# Designing a minibinder against adenosylcobinamide kinase

The surface this binder covers on adenosylcobinamide kinase, from Clostridia, is built from helices and the loops around them. The helices present largely hydrophobic side chains, while the loops mix charged groups with exposed nonpolar ones.

Target sequence: MGKSILITGGARSGKSRLAENFMKDLSGPVLYLATAKVCDDEMRLRVEKHRQSRPACWDTIEAYRGLGKIISEKGSDYKGILLDCITIMVTNLLFDFPEMQRDEFSSESVEKAEEAIMAEVKDLIDGIASSPATVIMVTNELGSGVVPEYPIARAFRDIAGRVNQYLASQVDEVYLTVCGLPLRLK

Starting binder, a helical protein of 64 residues: HFSERFQRILQEAKVYAEDGLDRAAFYILRYLVKTSDPAEKRVIKTVVEEVFGNPGAYELLLRN

Predicted structure:
Amino acid sequence: MGKSILITGGARSGKSRLAENFMKDLSGPVLYLATAKVCDDEMRLRVEKHRQSRPACWDTIEAYRGLGKIISEKGSDYKGILLDCITIMVTNLLFDFPEMQRDEFSSESVEKAEEAIMAEVKDLIDGIASSPATVIMVTNELGSGVVPEYPIARAFRDIAGRVNQYLASQVDEVYLTVCGLPLRLK
Amino acid sequence: HFSERFQRILQEAKVYAEDGLDRAAFYILRYLVKTSDPAEKRVIKTVVEEVFGNPGAYELLLRN
């Protein structure tokens, strides 16, 4: 079974560089899983998609659902798989729920959304466990600051935090990047 | 001069957008715009169009 690694940290903390360096050390083919939204709906805010920097020789799949299945099916073809990123995956899954797109939503709606998100995350872990590839997941460290006072931000932060805690409990290694420097947490 | 609450929520949305969390930023800004006066809405418009690089982004914010 391949190794699983979670890398967390703030914006511009060095997460992507650490992930890239780990993948280069594997000396083999790499699959990049981009979790950014890939639809043409009216919710598209940007005129042009931001392109994430990555080596041109890596294969890319854009998806934020069914990632466990992709990893289990593709894992034997690659030395490493880089998932970038968990936080964007959670954002896309959460806001695919119509109720989360409204001004007001019930705690029941938040619980239902979280249950579905956690099911995807558990399937992701199962796919990783059934794959020979080294899998690196990048995520954001959300909030060492004041707890959000408005419902949608609190719901997002709480769900993303619980997802990160679950992933950290399941993977082999966890790193925090700060100021471009890695700190191993697990 | 804008309230501390308005400035904080607006700044949080900008940080999320800078981190690539565009959908989270969108729904936070939609929440903010619905409780904003005309002067605040002009600020939101400027920020949204700048952050997303899309002169039409504010109109998307106003839909349903």

All structures and binding effects described here come from computation, and none has been measured in a laboratory.

The binder's first two helices face the target's helices and its loop around E149 and Y150, while its third and fourth helices lie near target L45 and R46. Each trial edits the parent sequence, meaning the best design so far, and is compared with it. Edits always refer to binder residues.

## Trial 1: I9F

Binder I9, in the first helix, rests against target Y150. In the I9F variant, the predicted interaction with the target is weakened, and I9 stays.

The phenylalanine touches target E149 as well as Y150, but binder E12 loses its hydrogen bond to Y150 and lies against target P148. The larger ring may disturb the fit along this loop.

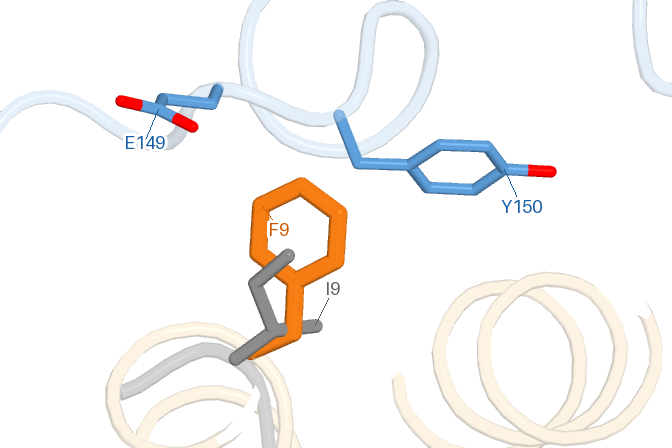
I9F beside target E149 and Y150, with the old side chain in gray, the new one in orange and target residues in blue. Only one of the repeated predictions is pictured each time, with dashes for its possible hydrogen bonds; the text goes by what most predictions agree on, which may be fewer bonds.

## Trial 2: R23I/F52Q

Binder R23, in the second helix, forms a salt bridge with target D96 and hydrogen bonds to the backbone of N92 and F95, though it sits near the like charge of K37. Binder F52, in the third helix, leans on target L45 and R46. The R23I/F52Q variant is one to drop, as it is predicted to bind far worse.

No reliable bound arrangement emerges. Isoleucine cannot make arginine's polar bonds, and glutamine offers less nonpolar surface than phenylalanine, but their effects cannot be separated.

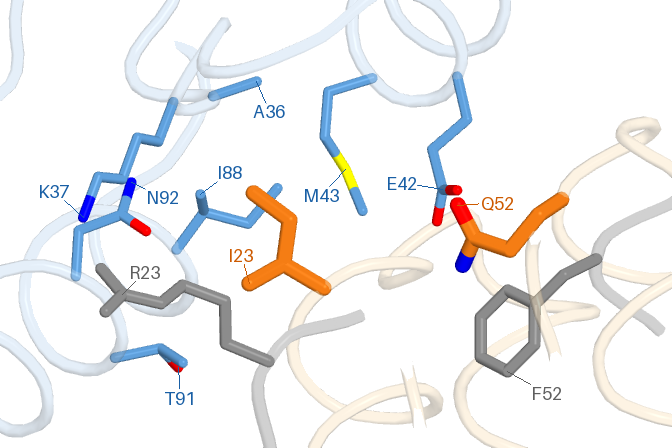
R23I/F52Q with target A36, K37, E42, M43, I88, T91 and N92.

## Trial 3: R30L/F52M

Binder R30, in the second helix, hydrogen bonds to the backbone of target Q101, and binder F52 covers target L45 and R46. With R30L/F52M in place, predicted binding falls sharply, and the pair is discarded.

The binder cannot be placed on the target with confidence. Leucine has no side-chain hydrogen bond donor and methionine replaces a rigid ring with a flexible chain, so either or both could be responsible.

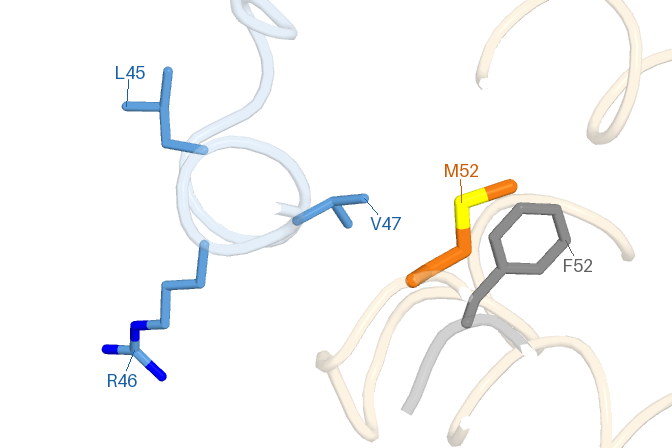
F52M near target L45, R46 and V47.

## Trial 4: T35E

Binder T35, at the end of the second helix, makes no lasting contact with the target. The computed outcome of T35E for engagement of the target is an improvement, and the edit joins the parent sequence.

E35 hydrogen bonds to target Y150, while binder E12 gives up its bond to that residue and R30 its bond to target Q101. Binder I9, E12 and I28 gain contacts with target E149, P148 and A153, respectively. Glutamate reaches farther than threonine and probably holds the tyrosine in a way that seats this region better.

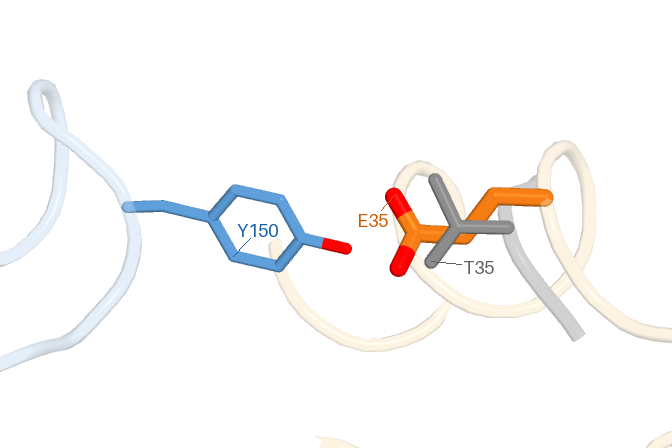
T35E and target Y150.

## Trial 5: R5H/F52I

Binder R5, in the first helix, makes a salt bridge with target E149, and binder F52 lies over target L45 and R46. Against the target, R5H/F52I is expected to make a worse binder, so the parent is unchanged.

H5 hydrogen bonds to E149 without the charge pairing, and I52 reaches only L45. Target R46 also loses its salt bridge with binder D22 and its hydrogen bond to the backbone of binder A17. New contacts, including a salt bridge from binder R23 to target D40, apparently do not compensate. The cost could lie at either site.

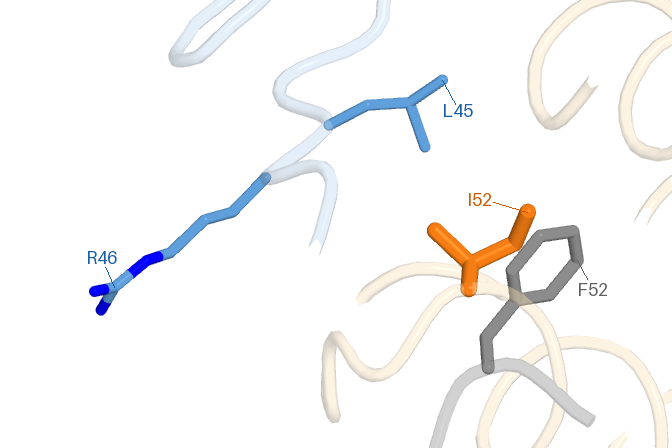
F52I beside target L45 and R46.

## Trial 6: L21N

Binder L21, in the loop between the first two helices, nestles against target T87, I88 and F156. The predicted effect of L21N on binding is essentially null, and L21 is retained.

Asparagine touches target I88 and T91 and hydrogen bonds to T91. That bond may offset the lost nonpolar contact, as the threonine makes this patch partly polar.

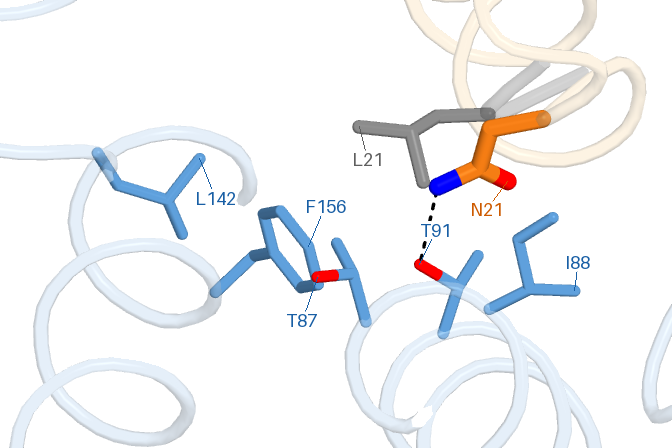
L21N among target T87, I88, T91, L142 and F156.

## Trial 7: R5M

Binder R5 lies along target E149 and pairs with its charge. In the R5M variant, the modelled interaction is weakened, so arginine stays.

Methionine touches target P148 instead, and binder Y31 loses its hydrogen bonds to the backbone of target M100 and R102. Both replacements tried at position 5 remove the salt bridge, which suggests that a positive charge is useful here.

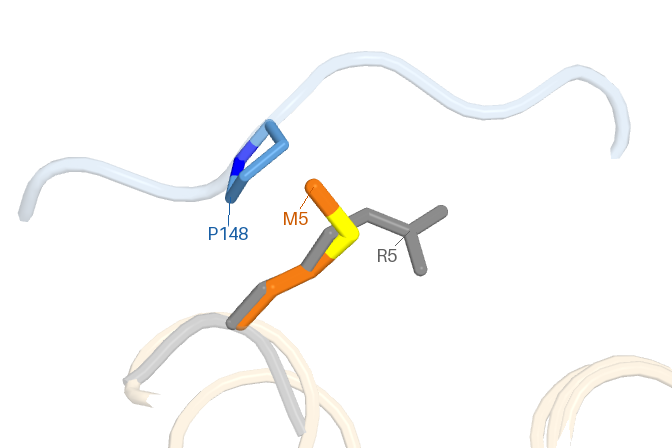
R5M near target P148, with the old binder laid onto the new pose.

## Trial 8: Y27R/Y31Q

These tyrosines sit a turn apart on the binder's second helix. Y27 touches target F95 and Q101. Y31 touches target R102, D103, Y150 and I152 and hydrogen bonds to the backbone of M100 and R102. The Y27R/Y31Q variant is a keeper, predicted to bind better, and becomes the parent sequence.

R27 keeps the F95 and Q101 contacts and takes over I152 and the backbone bonds, while Q31 rests on Y150. Binder R30 now hydrogen bonds to target Q101. Arginine's long stem suits nonpolar neighbors and its tip suits backbone carbonyls, while a smaller residue at 31 may give it room. The credit belongs to the pair.

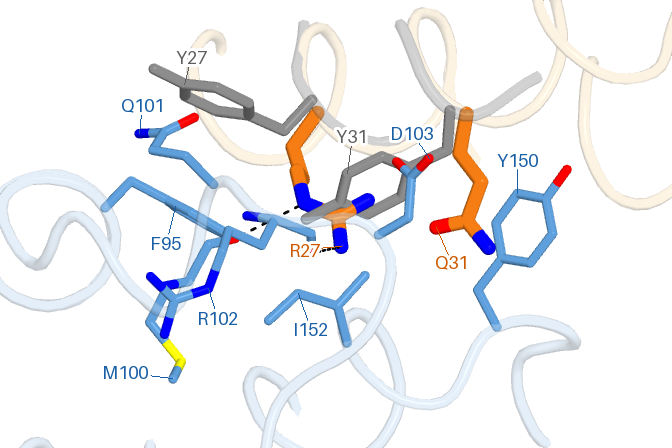
Y27R/Y31Q with target F95, M100, Q101, R102, D103, Y150 and I152.

## Trial 9: R27F/Q31L

Binder R27 spans target F95, Q101 and I152 and bonds to the backbone of M100 and R102, while binder Q31 touches target Y150. With R27F/Q31L in place, predicted binding stays about level, and the parent stands.

F27 sits among target F95, M100, F105 and I152, and L31 still meets Y150. Binder R30 gains a salt bridge with target D103 and a bond to the M100 backbone. These contacts seem to substitute for R27's hydrogen bonds, so the site appears to accept more than one chemistry.

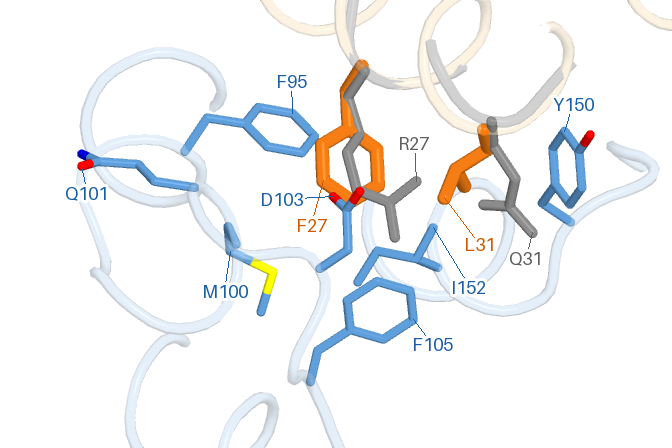
R27F/Q31L with target F95, M100, Q101, D103, F105, Y150 and I152.

## Trial 10: R30L

Binder R30 hydrogen bonds to both the side chain and the backbone of target Q101. The computed outcome of R30L is a loss of binding, and the edit is set aside.

Leucine finds no steady partner, and binder R27 trades its bonds to the backbone of target M100 and R102 for the backbone of Q101. A long hydrogen bond donor probably suits this polar loop better than a short nonpolar group.

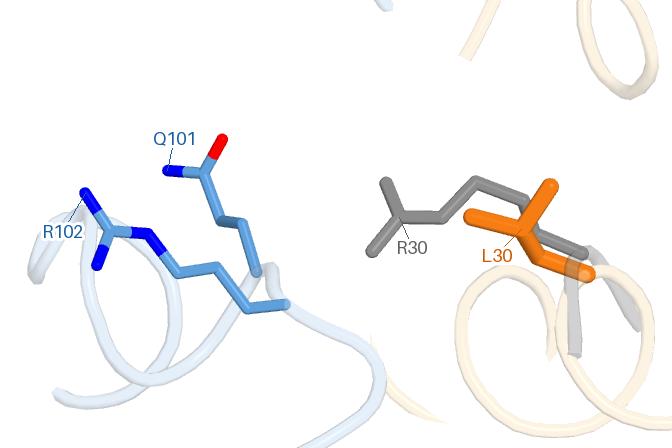
R30L near target Q101 and R102.

## Trial 11: F52V

The ring of binder F52 contacts target L45 and R46. Against the target, F52V makes for an essentially unchanged binder in the prediction, and F52 remains.

Valine only grazes target M43, L45 and R46, and binder F26 and N54 lose interactions with L45. The ring thus appears dispensable in this parent. That hints that the accompanying edits mattered in trials 2, 3 and 5, although those used other residues at 52 and earlier parents.

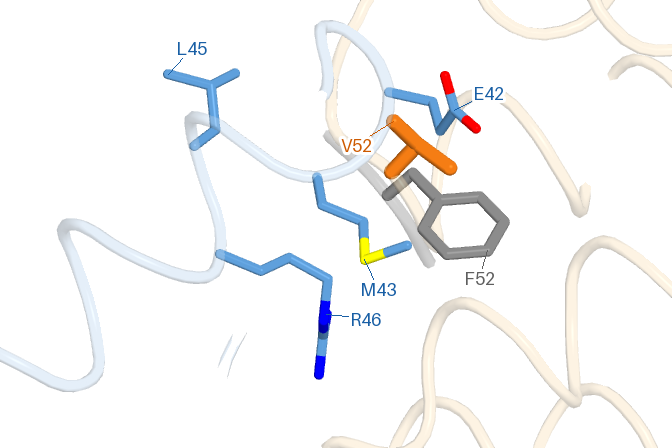
F52V near target E42, M43, L45 and R46.

## Trial 12: L60Y

Binder L60, in the fourth helix, touches target L45. The predicted effect of L60Y on binding is negligible, and it is not adopted.

Tyrosine lies against target D40 and E42, while binder F26 and F52 lose touch with L45. This edge of the interface seems able to exchange one set of contacts for another at little cost.

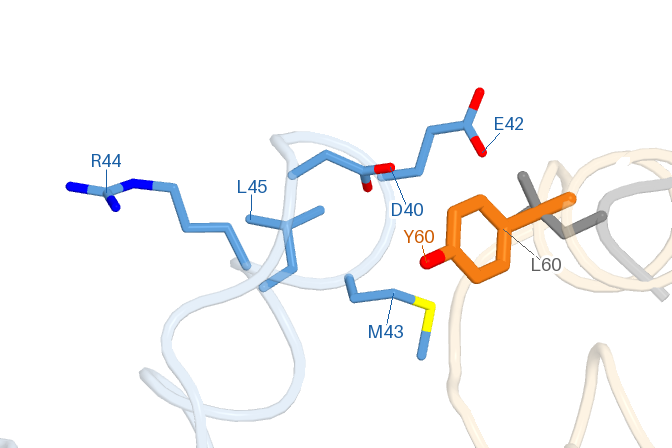
L60Y beside target D40, E42, M43, R44 and L45.

## Trial 13: R23H/Q31W

Binder R23 bonds to target D96 and the backbone of N92 and F95, close to K37, and binder Q31 rests on target Y150. In the R23H/Q31W variant, the predicted interaction is greatly weakened, and neither edit is kept.

No dependable complex is modelled. Histidine lacks arginine's reach and steady charge, and tryptophan may crowd the space beside Y150. Either could explain the result.

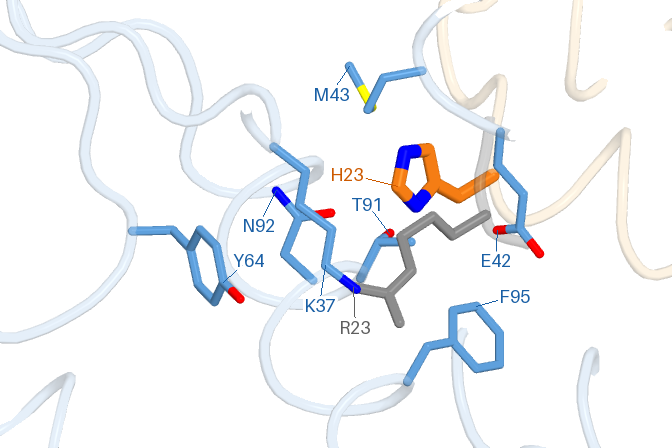
R23H with target K37, E42, M43, Y64, T91, N92 and F95.

## Trial 14: L21I/R23L

Binder L21 contacts target T87, I88 and F156, and binder R23 makes its polar bonds to target N92, F95 and D96. The L21I/R23L variant is dropped, with far worse predicted binding.

I21 touches target T87, T91 and F156. L23 meets target T91, N92 and F95 but makes no salt bridge or hydrogen bonds, and a new bond from binder D19 to target N140 does not rescue the design. Since position 21 tolerated asparagine, losing R23 is the likelier cause, though that edit is never tested alone.

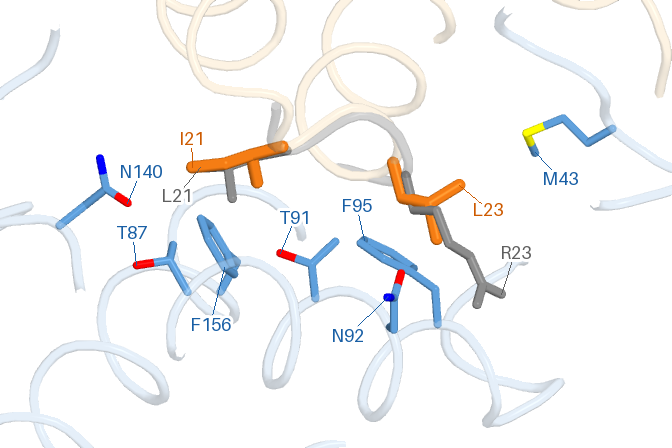
L21I/R23L among target M43, T87, T91, N92, F95, N140 and F156.

## Trial 15: A24L

Binder A24, in the second helix, touches target F156 with its methyl group. With A24L in place, predicted binding rises, and the edit enters the parent sequence.

Leucine reaches both F95 and F156 of the target, probably filling hydrophobic space that alanine leaves open. The gain comes even though binder Y16 loses contact with target F156 and binder I28 with target A153.

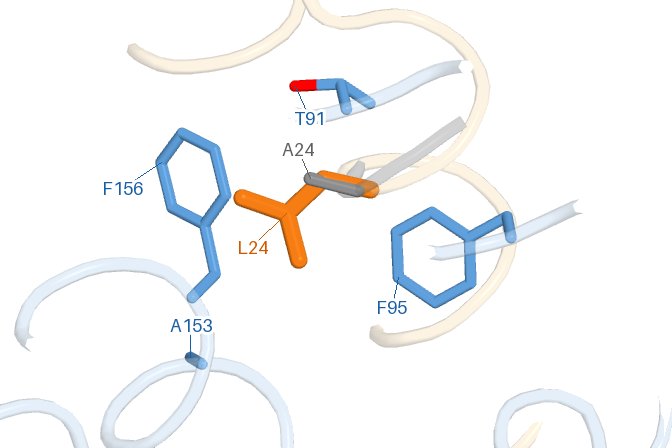
A24L with target T91, F95, A153 and F156.

## Trial 16: E18D

Binder E18, late in the first helix, forms a salt bridge with target R12. The computed outcome of E18D is no real change in binding, so E18 stays.

The shorter aspartate only brushes R12, and contacts shift around target E149 and Y150. The salt bridge probably contributes little, as is common for ion pairs near solvent.

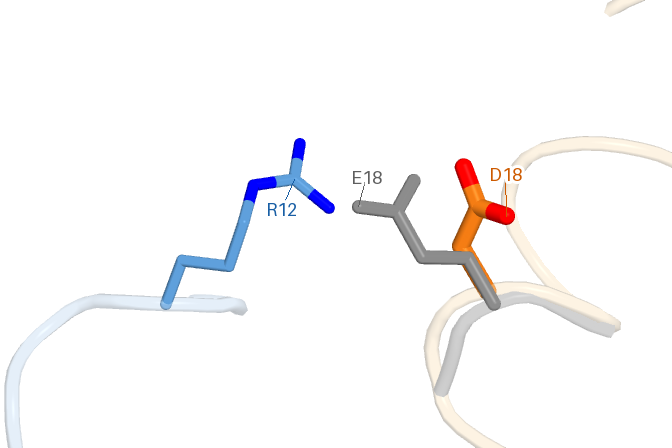
E18D and target R12.

## Trial 17: F26S

Binder F26, in the second helix, leans on target L45. Against the target, F26S is expected to make a binder of about the same strength, and the parent is kept.

Serine hardly reaches L45, and the binder loses a few contacts elsewhere, including the salt bridge from E18 to target R12. As at position 52, an aromatic ring against L45 seems to be optional.

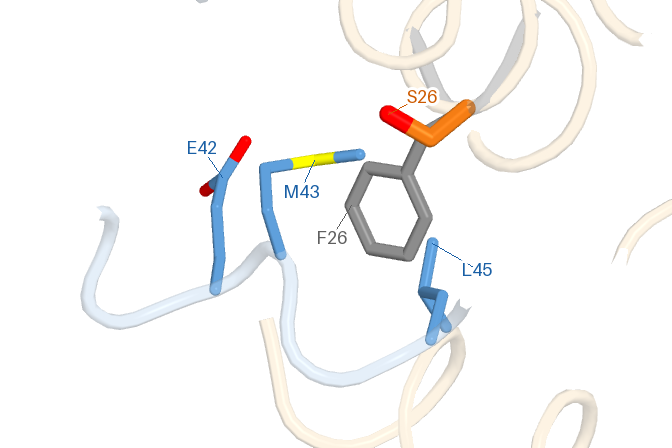
F26S near target E42, M43 and L45.

## Trial 18: L60I

Binder L60 rests against target L45. The predicted effect of L60I on binding is about null, and L60 is retained.

Isoleucine keeps L45 and adds target M43. The extra contact brings no evident benefit, consistent with a permissive edge.

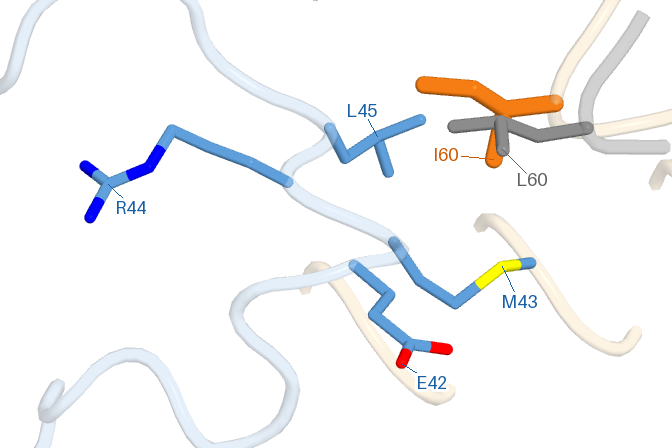
L60I beside target E42, M43, R44 and L45.

## The best design

The best design carries A24L/Y27R/Y31Q/T35E. It is predicted to bind far better than the start, with a confidently modelled interface, and all its edits lie on the second helix.

Best sequence: HFSERFQRILQEAKVYAEDGLDRLAFRILRQLVKESDPAEKRVIKTVVEEVFGNPGAYELLLRN

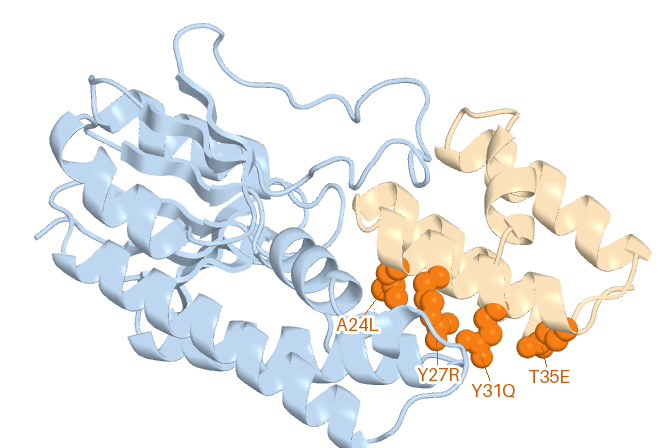
The whole final complex, with the target in pale blue, the binder in pale orange and side chains that differ from the start as orange spheres.

## What this target wants from a binder

The predictions favor a second helix that combines hydrophobic fit with long polar side chains. Binder position 23 appears to need arginine, reaching target D96 and the backbone of N92 and F95. Every variant without it fares far worse, though each also carries another edit. Position 24 favors leucine over alanine against target F95 and F156, position 30 arginine near target Q101, and position 35 glutamate beside target Y150. At 27 and 31, arginine with glutamine is predicted to outperform the tyrosines, and phenylalanine with leucine does about as well as that pair.

On the first helix, the predictions favor a positive charge at 5, facing target E149, and isoleucine over phenylalanine at 9. Binder positions 18, 21, 26, 52 and 60 each tolerate the single edits tried, without predicted gain. The changes to avoid are removing the arginines at 5, 23 and 30 and adding aromatic bulk at 9.